Mutations in an antibody Fv directed at a PepSY domain-containing protein

The target was a PepSY domain-containing protein, or possibly one domain of it, with this sequence: MSPGIGLMKRRLEKEKDAIALAVSGIAKKYNAVPDTIETLETKYHEDAGDWYVALGWDEKKAIIKMDSVQGTITEIKEI

The site lay mostly on beta strands and mixed charged side chains with hydrophobic ones. The starting Fv was: VH: QITLKESGPTLVKPTQTLTLTCTFSGFSPSTNVLAVSWIRQPPGKALEWLASIYPNDSKEYNPSLKSRLTVTKDTSKNQVVLTMTNMDPVDTATYYCARIELRLKMYWGQGTLVTVSS VL: DIQMTQSPSSLSTSVGDRVTITCRASQDLSVFLAWYQQKPGKAPKLLIYDASYLESGVASRFSGSGSGTDFTFTISSLQPEDVATYFCQQALGGQITFGQGTKLEIK

Predicted structure:
Amino acid sequence: MSPGIGLMKRRLEKEKDAIALAVSGIAKKYNAVPDTIETLETKYHEDAGDWYVALGWDEKKAIIKMDSVQGTITEIKEI
Amino acid sequence: QITLKESGPTLVKPTQTLTLTCTFSGFSPSTNVLAVSWIRQPPGKALEWLASIYPNDSKEYNPSLKSRLTVTKDTSKNQVVLTMTNMDPVDTATYYCARIELRLKMYWGQGTLVTVSS
Amino acid sequence: DIQMTQSPSSLSTSVGDRVTITCRASQDLSVFLAWYQQKPGKAPKLLIYDASYLESGVASRFSGSGSGTDFTFTISSLQPEDVATYFCQQALGGQITFGQGTKLEIK
């Protein structure tokens, strides 16, 4: 199998892995208990290779943007 | 594809309670809905956000109107309901429901004009 | 609360002209800013999201740019059907805020 640049193996292939990373990021940044963090919505944007995950906790909500190739959180914005 | 339609009375008397229903159709398992929001627009004036409801049933309200507003949902009927108490002629506006996707873009219903007058 | 200041409030120009509308936010939005077109008696229609991404089915003459607090919406060559009011919108911080609108007319 010969993947092109646009087909590079992603460290975040599955929705559940993107959610787990997003939850970890929110728990760390806000000192939140992971089990209290709810998933509101998810979406993978194939053209940019980005995961978007919306999470809710403690009357707060945020969108977490993640680079699926590197498996890293690139932005957290409260909404 | 998802469509939204507002329904409810077009004429309300001062002091009465307005109840508006937003009905969704075209839902599928892949439907991306972060929130449902209510927005109003008085004739010739700017848009004003009223309330939002999220999948986990959390709610956000415009602070200036919060004491008058209640938003609820009934997922079995694909409906979101707005209640606004103590209506006044200044509340005359077109009322819209809208869905919000991730990336915070909004898709709007057609709107319903509500006139508040004696 | 995040305040949105949109300018100009109205604009009258000719078919074929370039139109520029700006929106300034009181706080950093990153790229989370959208632009809408609203014609009289109609609901707003999404044109641009994430500051610069064109919504599917929207004509390529519409574009957006900016990040942070300063955002620009452009129509490269005004068409008769573009007569409308244009708004910016954000939804960070638990509330949704709209610009006051720019009424676009043709001379």
């Amino acid at each position: 199998m010969s993947p092109g640049i646009g087909l590079m193996k992603r460290r975040l292939e599955k929705e559940k892995d993107a959610i787990a990373l997003a939850v970890s990021g929110i728990a760390k940044k806000y000192n939140a208990v992971p089990d209290t963090i709810e998933t509101l919505e998810t979406k993978y944007h194939e053209d940019a290779g980005d995961w978007y995950v919306a999470l809710g906790w403690d009357e707060k909500k945020a969108i977490i943007k993640m680079d699926s190739v590197q498996g890293t959180i690139t932005e957290i914005k409260e909404i | 594809q998802i469509t939204l339609k507002e329904s409810g009375p077009t004429l309300v008397k001062p002091t009465q309670t307005l109840t508006l229903t937003c009905t969704f159709s075209g839902f599928s398992p892949s439907t991306n809905v972060l929130a449902v929001s209510w927005i109003r627009q008085p004739p010739g004036k700017a848009l004003e956000w009223l309330a939002s409801i999220y999948p986990n049933d959390s709610k956000e309200y415009n602070p200036s109107l919060k004491s008058r507003l209640t938003v609820t949902k009934d997922t079995s009927k694909n409906q979101v309901v707005l209640t606004m108490t103590n209506m006044d002629p200044v509340d005359t506006a077109t009322y819209y429901c809208a869905r919000i996707e991730l990336r915070l873009k909004m898709y709007w219903g057609q709107g319903t004009l509500v006139t508040v007058s004696s | 609360d995040i305040q949105m200041t949109q300018s100009p409030s109205s604009l009258s120009t000719s078919v074929g002209d370039r139109v520029t509308i700006t929106c300034r936010a009181s706080q950093d939005l990153s790229v989370f800013l959208a632009w809408y077109q609203q014609k009289p008696g109609k609901a707003p229609k999404l044109l641009i999201y994430d500051a610069s991404y064109l919504e599917s089915g929207v004509a390529s003459r519409f574009s957006g740019s900016g990040s942070g607090t300063d955002f620009t919406f452009t129509i490269s060559s005004l068409q008769p059907e573009d007569v409308a009011t244009y708004f910016c919108q954000q939804a960070l911080g638990g509330q949704i805020t709209f610009g006051q609108g720019t009424k676009l007319e043709i001379k």

Residues were numbered sequentially along each chain, not by an antibody convention. All structures and outcomes were computed, and none was confirmed by experiment.

1. VH Arg103 to Gly removed a CDR-H3 side chain that hydrogen-bonded to target His45 and lay against target Tyr52. The mutant was predicted to come out far behind the running best, at this point the starting design. It could not be placed reliably on the target. Loss of both contacts, or the extra loop flexibility that glycine allows, may have been responsible.

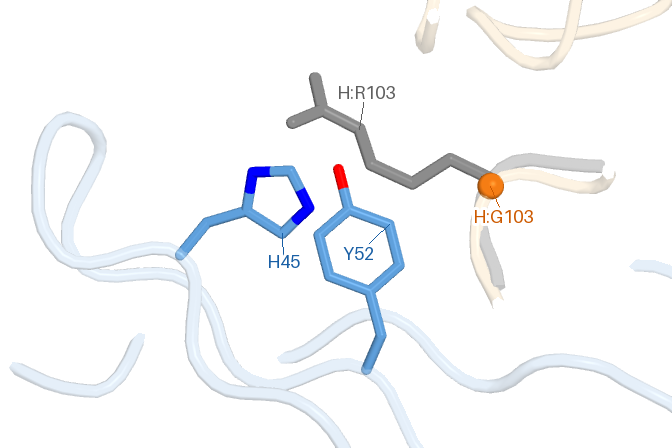
VH Arg103 to Gly beside target His45 and Tyr52, with the old side chain gray, the new residue orange and the target residues blue. Each close-up shows one of several predicted models, with close polar atoms joined by dashes; the description keeps to bonds found in a majority of the models.

2. VH Pro29 to Leu was combined with VL Leu92 to Met. The proline, in CDR-H1, had no consistent target contact, while the leucine, in CDR-L3, rested on target Lys77. Predicted binding deteriorated sharply, and the binding mode became uncertain. Either a reshaped CDR-H1 or a poorer fit against the lysine could have contributed.

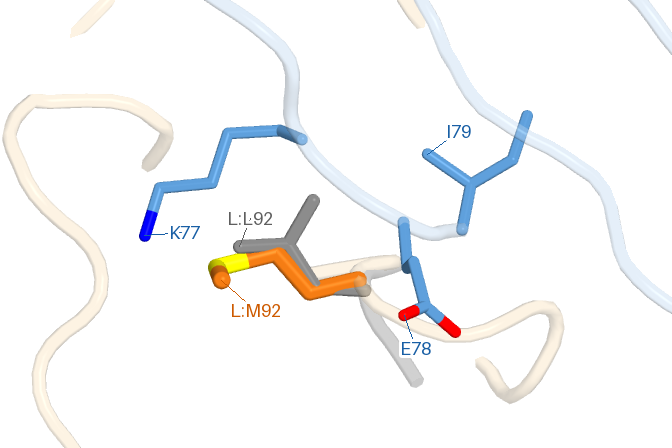
VL Leu92 to Met, superimposed on the earlier pose, with target Lys77, Glu78 and Ile79.

3. VL Asp28 to Tyr replaced a CDR-L1 residue that only grazed target Lys77. The computed effect was a large reduction in binding, with no dependable structure for the complex. So light a contact did not readily explain this, although the aspartate may have attracted the lysine over a distance, as neutral tyrosine could not.

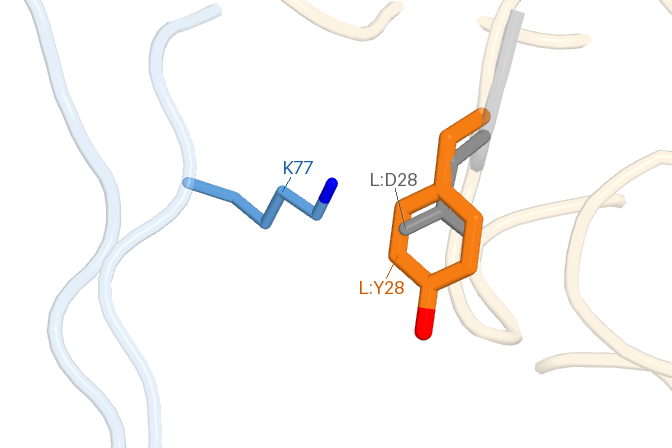
VL Asp28 to Tyr, superimposed on the earlier pose, with target Lys77.

4. VH Asn56 to Phe was paired with VL Asp50 to Ser. The asparagine, in CDR-H2, hydrogen-bonded to target Glu38 and lay against it and Leu40; the aspartate, in CDR-L2, brushed target Tyr52. Following these mutations, the Fv was expected to bind much less tightly, and its position was unresolved. Phenylalanine could not have kept a side-chain hydrogen bond, but the loss could not be assigned to either mutation.

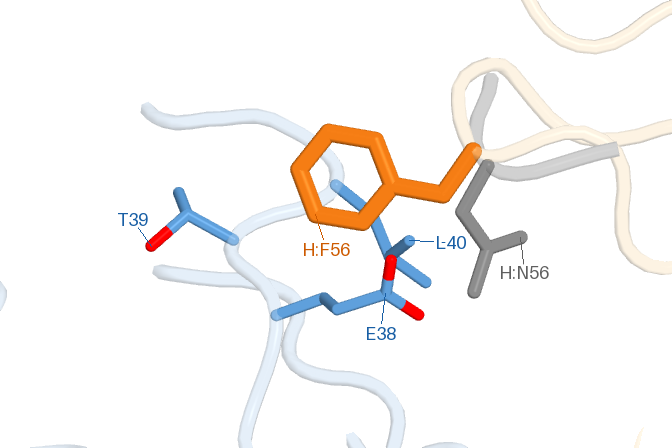
VH Asn56 to Phe, superimposed on the earlier pose, with target Glu38, Thr39 and Leu40.

5. VH Asn56 to Trp changed the same neighbor of target Glu38 and Leu40, this time alone. When it was introduced, modelled binding was greatly weakened, and no trustworthy contacts emerged. Both mutants with an aromatic ring here were consistent with a position better suited to a small polar side chain.

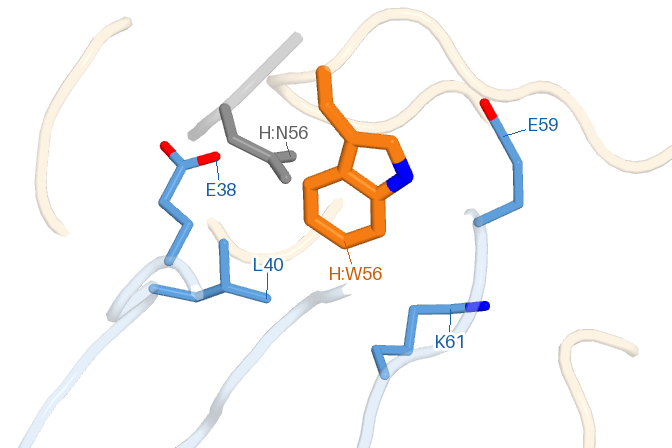
VH Asn56 to Trp with target Glu38, Leu40, Glu59 and Lys61.

6. VH Tyr54 to Trp enlarged a CDR-H2 ring that lay against target Lys61. The mutant was predicted to come out level with the running best and was not kept. Tryptophan retained the lysine contact and reached target Ile79, but VH Leu34 lost its packing with Ile79, as did VH Asn56 with target Glu38. The gain and losses may have cancelled.

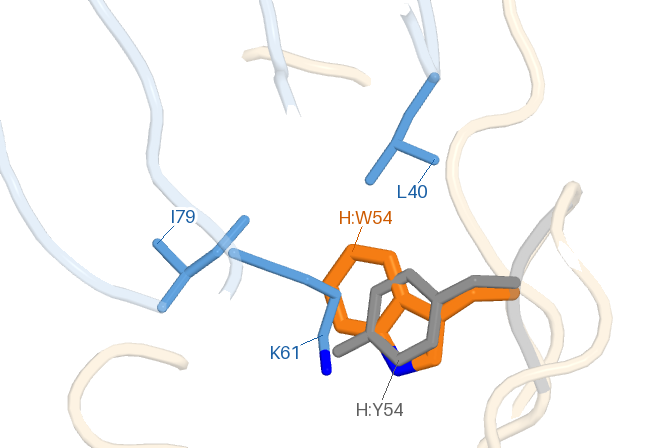
VH Tyr54 to Trp with target Leu40, Lys61 and Ile79.

7. VL Gly93 to Ala added a methyl group where CDR-L3 skimmed target Glu78 and Ile79. Predicted binding persisted almost unchanged, and glycine was retained. Alanine touched the same residues just as lightly, while VH Leu102 lost its packing against target Ile63. The methyl group appeared to fit without adding anything useful.

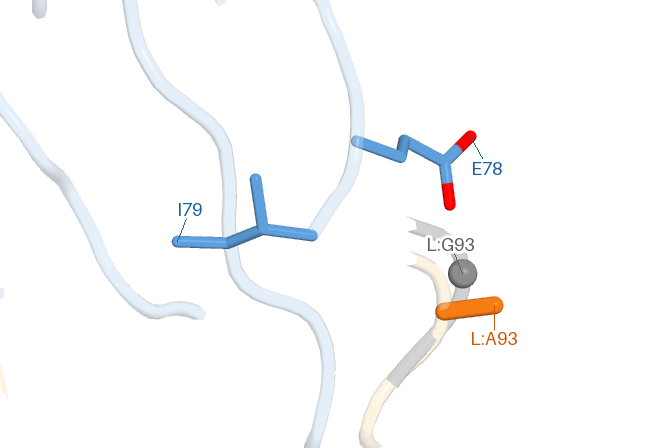
VL Gly93 to Ala with target Glu78 and Ile79.

8. VH Pro55 to Trp replaced a compact CDR-H2 residue seated on target Leu40. Relative to the running best, it reduced computed binding severely and left the orientation of the Fv in doubt. The indole was probably too large for the space beside the leucine.

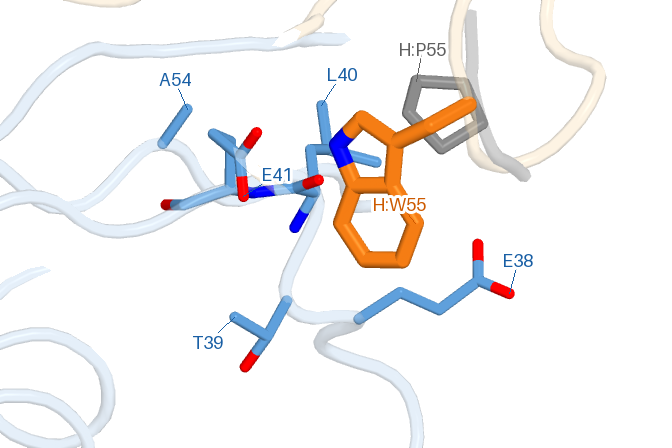
VH Pro55 to Trp, superimposed on the earlier pose, with target Glu38, Thr39, Leu40, Glu41 and Ala54.

9. VL Val31 to Thr exchanged a methyl group for a hydroxyl at a CDR-L1 position with no persistent target contact. Following this mutation, the Fv was expected to bind much more tightly, and the mutant became the running best. Threonine made no consistent contact either, so the contacts did not explain the gain. A polar group may have suited the charged surroundings better.

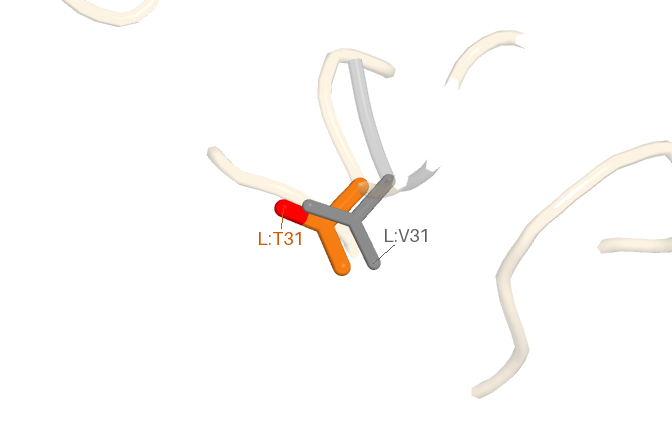
VL Val31 to Thr, with no target residue near enough to be drawn.

10. VH Leu102 to Phe and VH Arg103 to Gln were made together in CDR-H3, with VL Thr31 now in place. The leucine nestled among target Glu41, Thr42, Lys43, Tyr52, Ala54 and Ile63; the arginine hydrogen-bonded to target His45 and lay against it and Tyr52. With both introduced, predicted binding was greatly weakened, and no reliable complex resulted. The ring may have crowded the leucine's site, or the shorter glutamine may have failed to reach its partners.

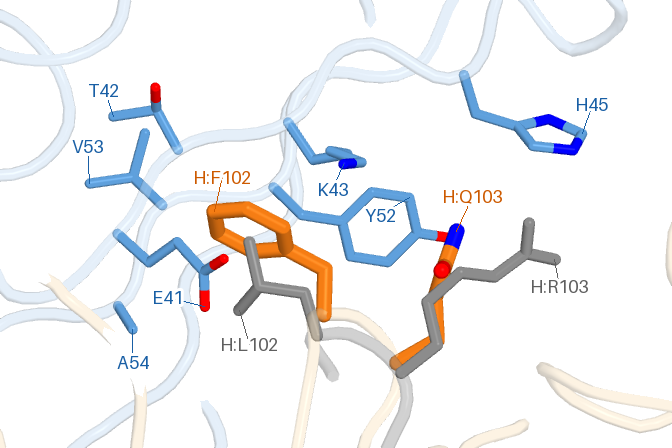
VH Leu102 to Phe and VH Arg103 to Gln with target residues including Glu41, Lys43, His45 and Tyr52.

11. VL Gly94 to Asn added a side chain at a CDR-L3 position in faint contact with target Ile79. The mutant was predicted to fall far behind the running best, and its placement was uncertain. The old contact explained little, but the loop may have needed glycine's small size or backbone freedom.

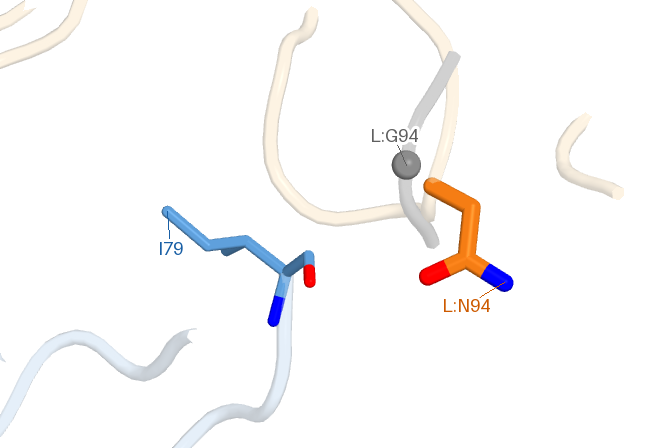
VL Gly94 to Asn with target Ile79.

12. VL Gly93 to Lys put a long, positive side chain at the position that skimmed target Glu78 and Ile79. Modelled binding stayed about the same, and the mutation was not carried forward. The lysine formed a hydrogen bond with target Glu78, but between backbone atoms rather than charged groups. Together with the alanine mutant, this suggested that the side chain here mattered little.

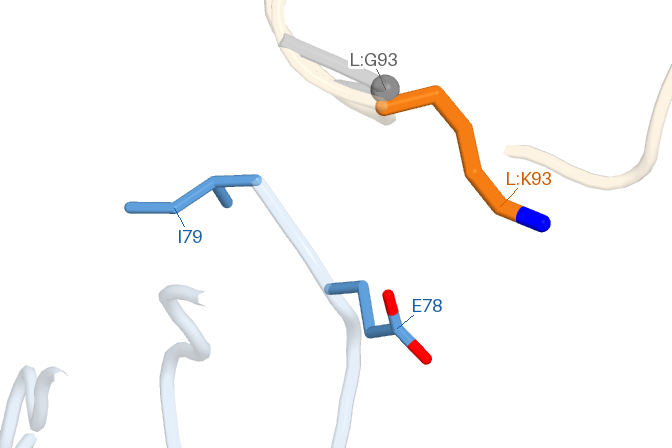
VL Gly93 to Lys with target Glu78 and Ile79.

13. VL Ser30 to His replaced a CDR-L1 residue that hydrogen-bonded to target Glu75. The predicted effect was a steep reduction in binding, and the new contacts could not be established. Histidine can also donate a hydrogen bond, but its ring probably could not match the short reach of the serine.

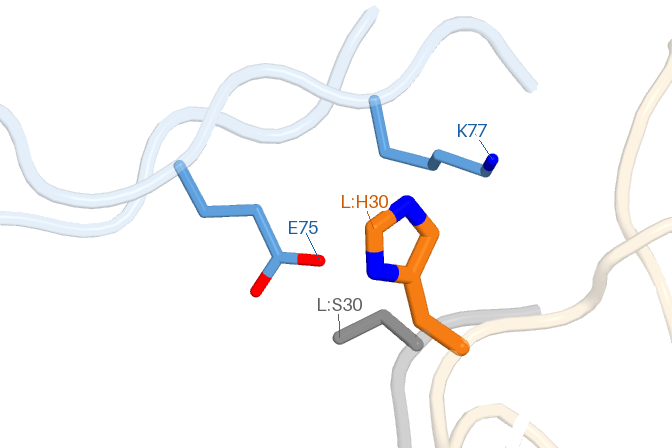
VL Ser30 to His with target Glu75 and Lys77.

14. VH Leu34 to Val was combined with VH Ser58 to Gln. In the running best, the CDR-H1 leucine lightly touched target Leu40, Glu41, Ala54, Ile63 and Ile79, and the CDR-H2 serine just reached target Lys61. After these mutations, the Fv was expected to bind far less tightly, with no well-defined binding mode. Valine may have been too short for the largely hydrophobic patch, or glutamine too long beside the lysine; their effects were not separated.

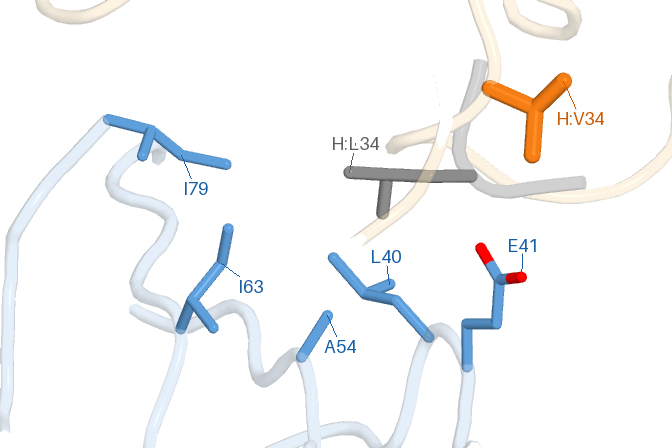
VH Leu34 to Val with target Leu40, Glu41, Ala54, Ile63 and Ile79.

15. VH Glu60 to Asn neutralized a CDR-H2 residue that formed a salt bridge with target Lys61. When it was introduced, computed binding improved, and the mutant became the running best. Asparagine hydrogen-bonded to the lysine, and VH Ser58 now also hydrogen-bonded to it and packed against it. VH Tyr54 gained contact with target Ile79, while VH Asn56 lost its packing against target Glu38. The shorter side chain may have let the loop settle around the lysine, outweighing the salt bridge.

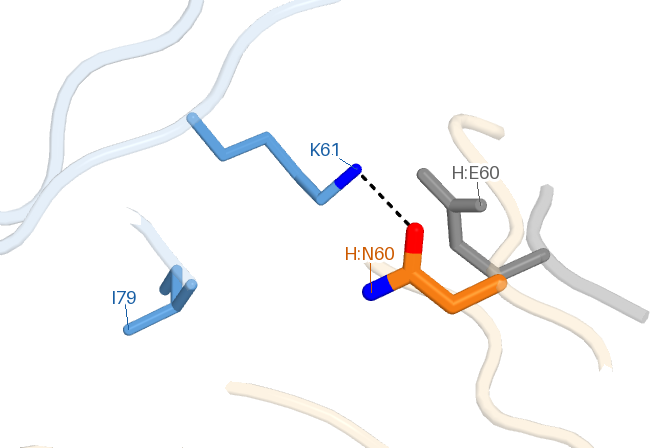
VH Glu60 to Asn with target Lys61 and Ile79.

16. VH Tyr54 to Phe and VH Pro55 to Val were added to the design carrying VL Thr31 and VH Asn60. The tyrosine lay against target Lys61 and Ile79, whereas the proline by now only grazed target Leu40. The mutant was predicted to come out ahead of the running best and replaced it. Phenylalanine kept the ring's contacts, and both the valine and VH Leu34 packed against target Leu40, although VH Asn56 lost its hydrogen bond to target Glu38. Better burial of Leu40 was a plausible reason, but neither mutation could be credited alone.

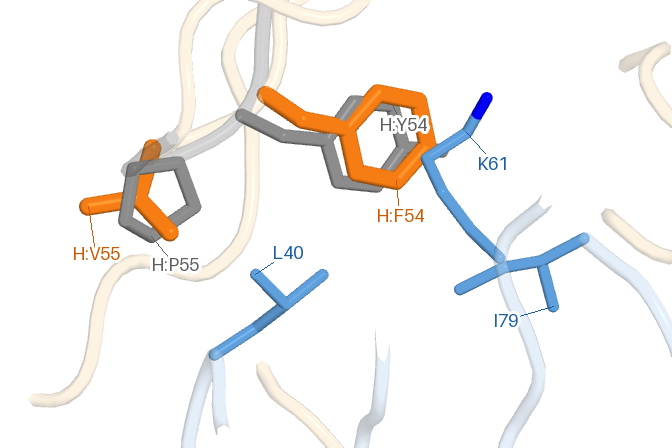
VH Tyr54 to Phe and VH Pro55 to Val with target Leu40, Lys61 and Ile79.

17. VH Asn32 to Arg changed a CDR-H1 residue that hydrogen-bonded to target Glu41 and rested against it. Predicted binding was essentially unchanged, and asparagine was retained. Arginine kept the packing but formed neither the hydrogen bond nor a salt bridge, while VH Arg103 no longer sat close to the like charge of target Lys43. Reduced repulsion may have offset the lost bond.

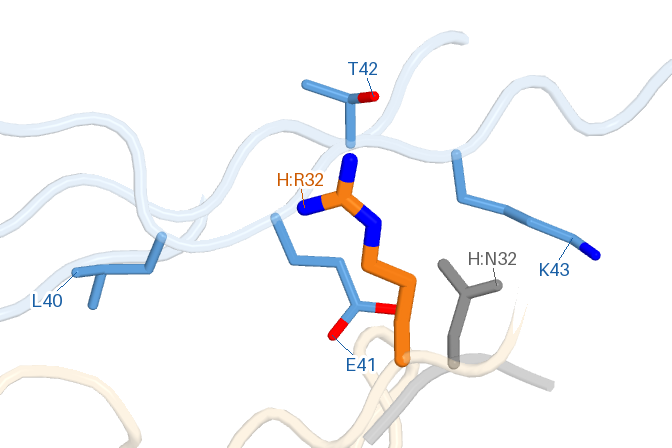
VH Asn32 to Arg with target Leu40, Glu41, Thr42 and Lys43.

The best design overall was mutant 16, which carried VH Tyr54 to Phe, VH Pro55 to Val, VH Glu60 to Asn and VL Val31 to Thr. Its sequence was: VH: QITLKESGPTLVKPTQTLTLTCTFSGFSPSTNVLAVSWIRQPPGKALEWLASIFVNDSKNYNPSLKSRLTVTKDTSKNQVVLTMTNMDPVDTATYYCARIELRLKMYWGQGTLVTVSS VL: DIQMTQSPSSLSTSVGDRVTITCRASQDLSTFLAWYQQKPGKAPKLLIYDASYLESGVASRFSGSGSGTDFTFTISSLQPEDVATYFCQQALGGQITFGQGTKLEIK

It was predicted to bind far better than the starting design, and its interface was modelled with confidence. In this structure VL Thr31 hydrogen-bonded to target Lys65, a contact not seen when the mutation was introduced and therefore only a tentative explanation for its benefit.

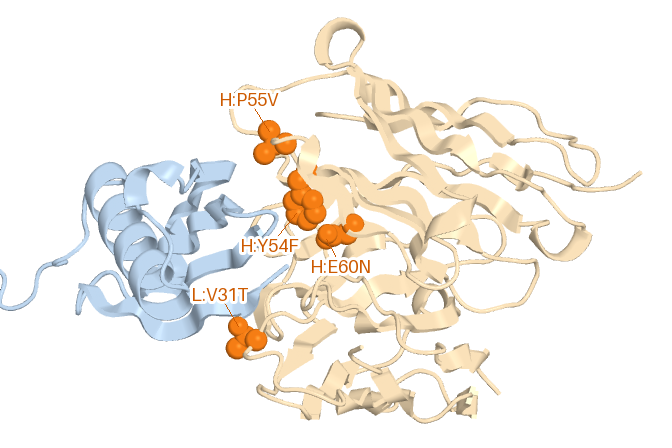
The whole final complex, with the target pale blue, the Fv pale orange and the side chains that differ from the start as orange spheres.

Overall, the predictions favored a hydrophobic center built from aliphatic side chains and phenyl rings. VH Leu102 sat among the target strands near Tyr52, Ala54 and Ile63, and VH Leu104 covered target Ile63 and Ile79. VH Leu34 and Val55 met target Leu40, VH Phe54 spanned target Lys61 and Ile79, and VL Phe32 and Leu92 lay against target Lys77.

Around that center, they favored mostly short polar residues: neutral VH Ser58 and Asn60 for target Lys61, VL Ser30 for target Glu75, VL Thr31 for target Lys65 and VL Asp50 for target Tyr52. They also favored keeping the long VH Arg103 at target His45 and the acidic VL Asp28, which formed a salt bridge with target Lys77 in the final design. VH position 32 and VL position 93 tolerated the replacements tried, without gain. The predictions disfavored bulky rings at VH positions 55 and 56 and VL positions 28 and 30, removal of the VH Arg103 side chain, and asparagine in place of VL Gly94.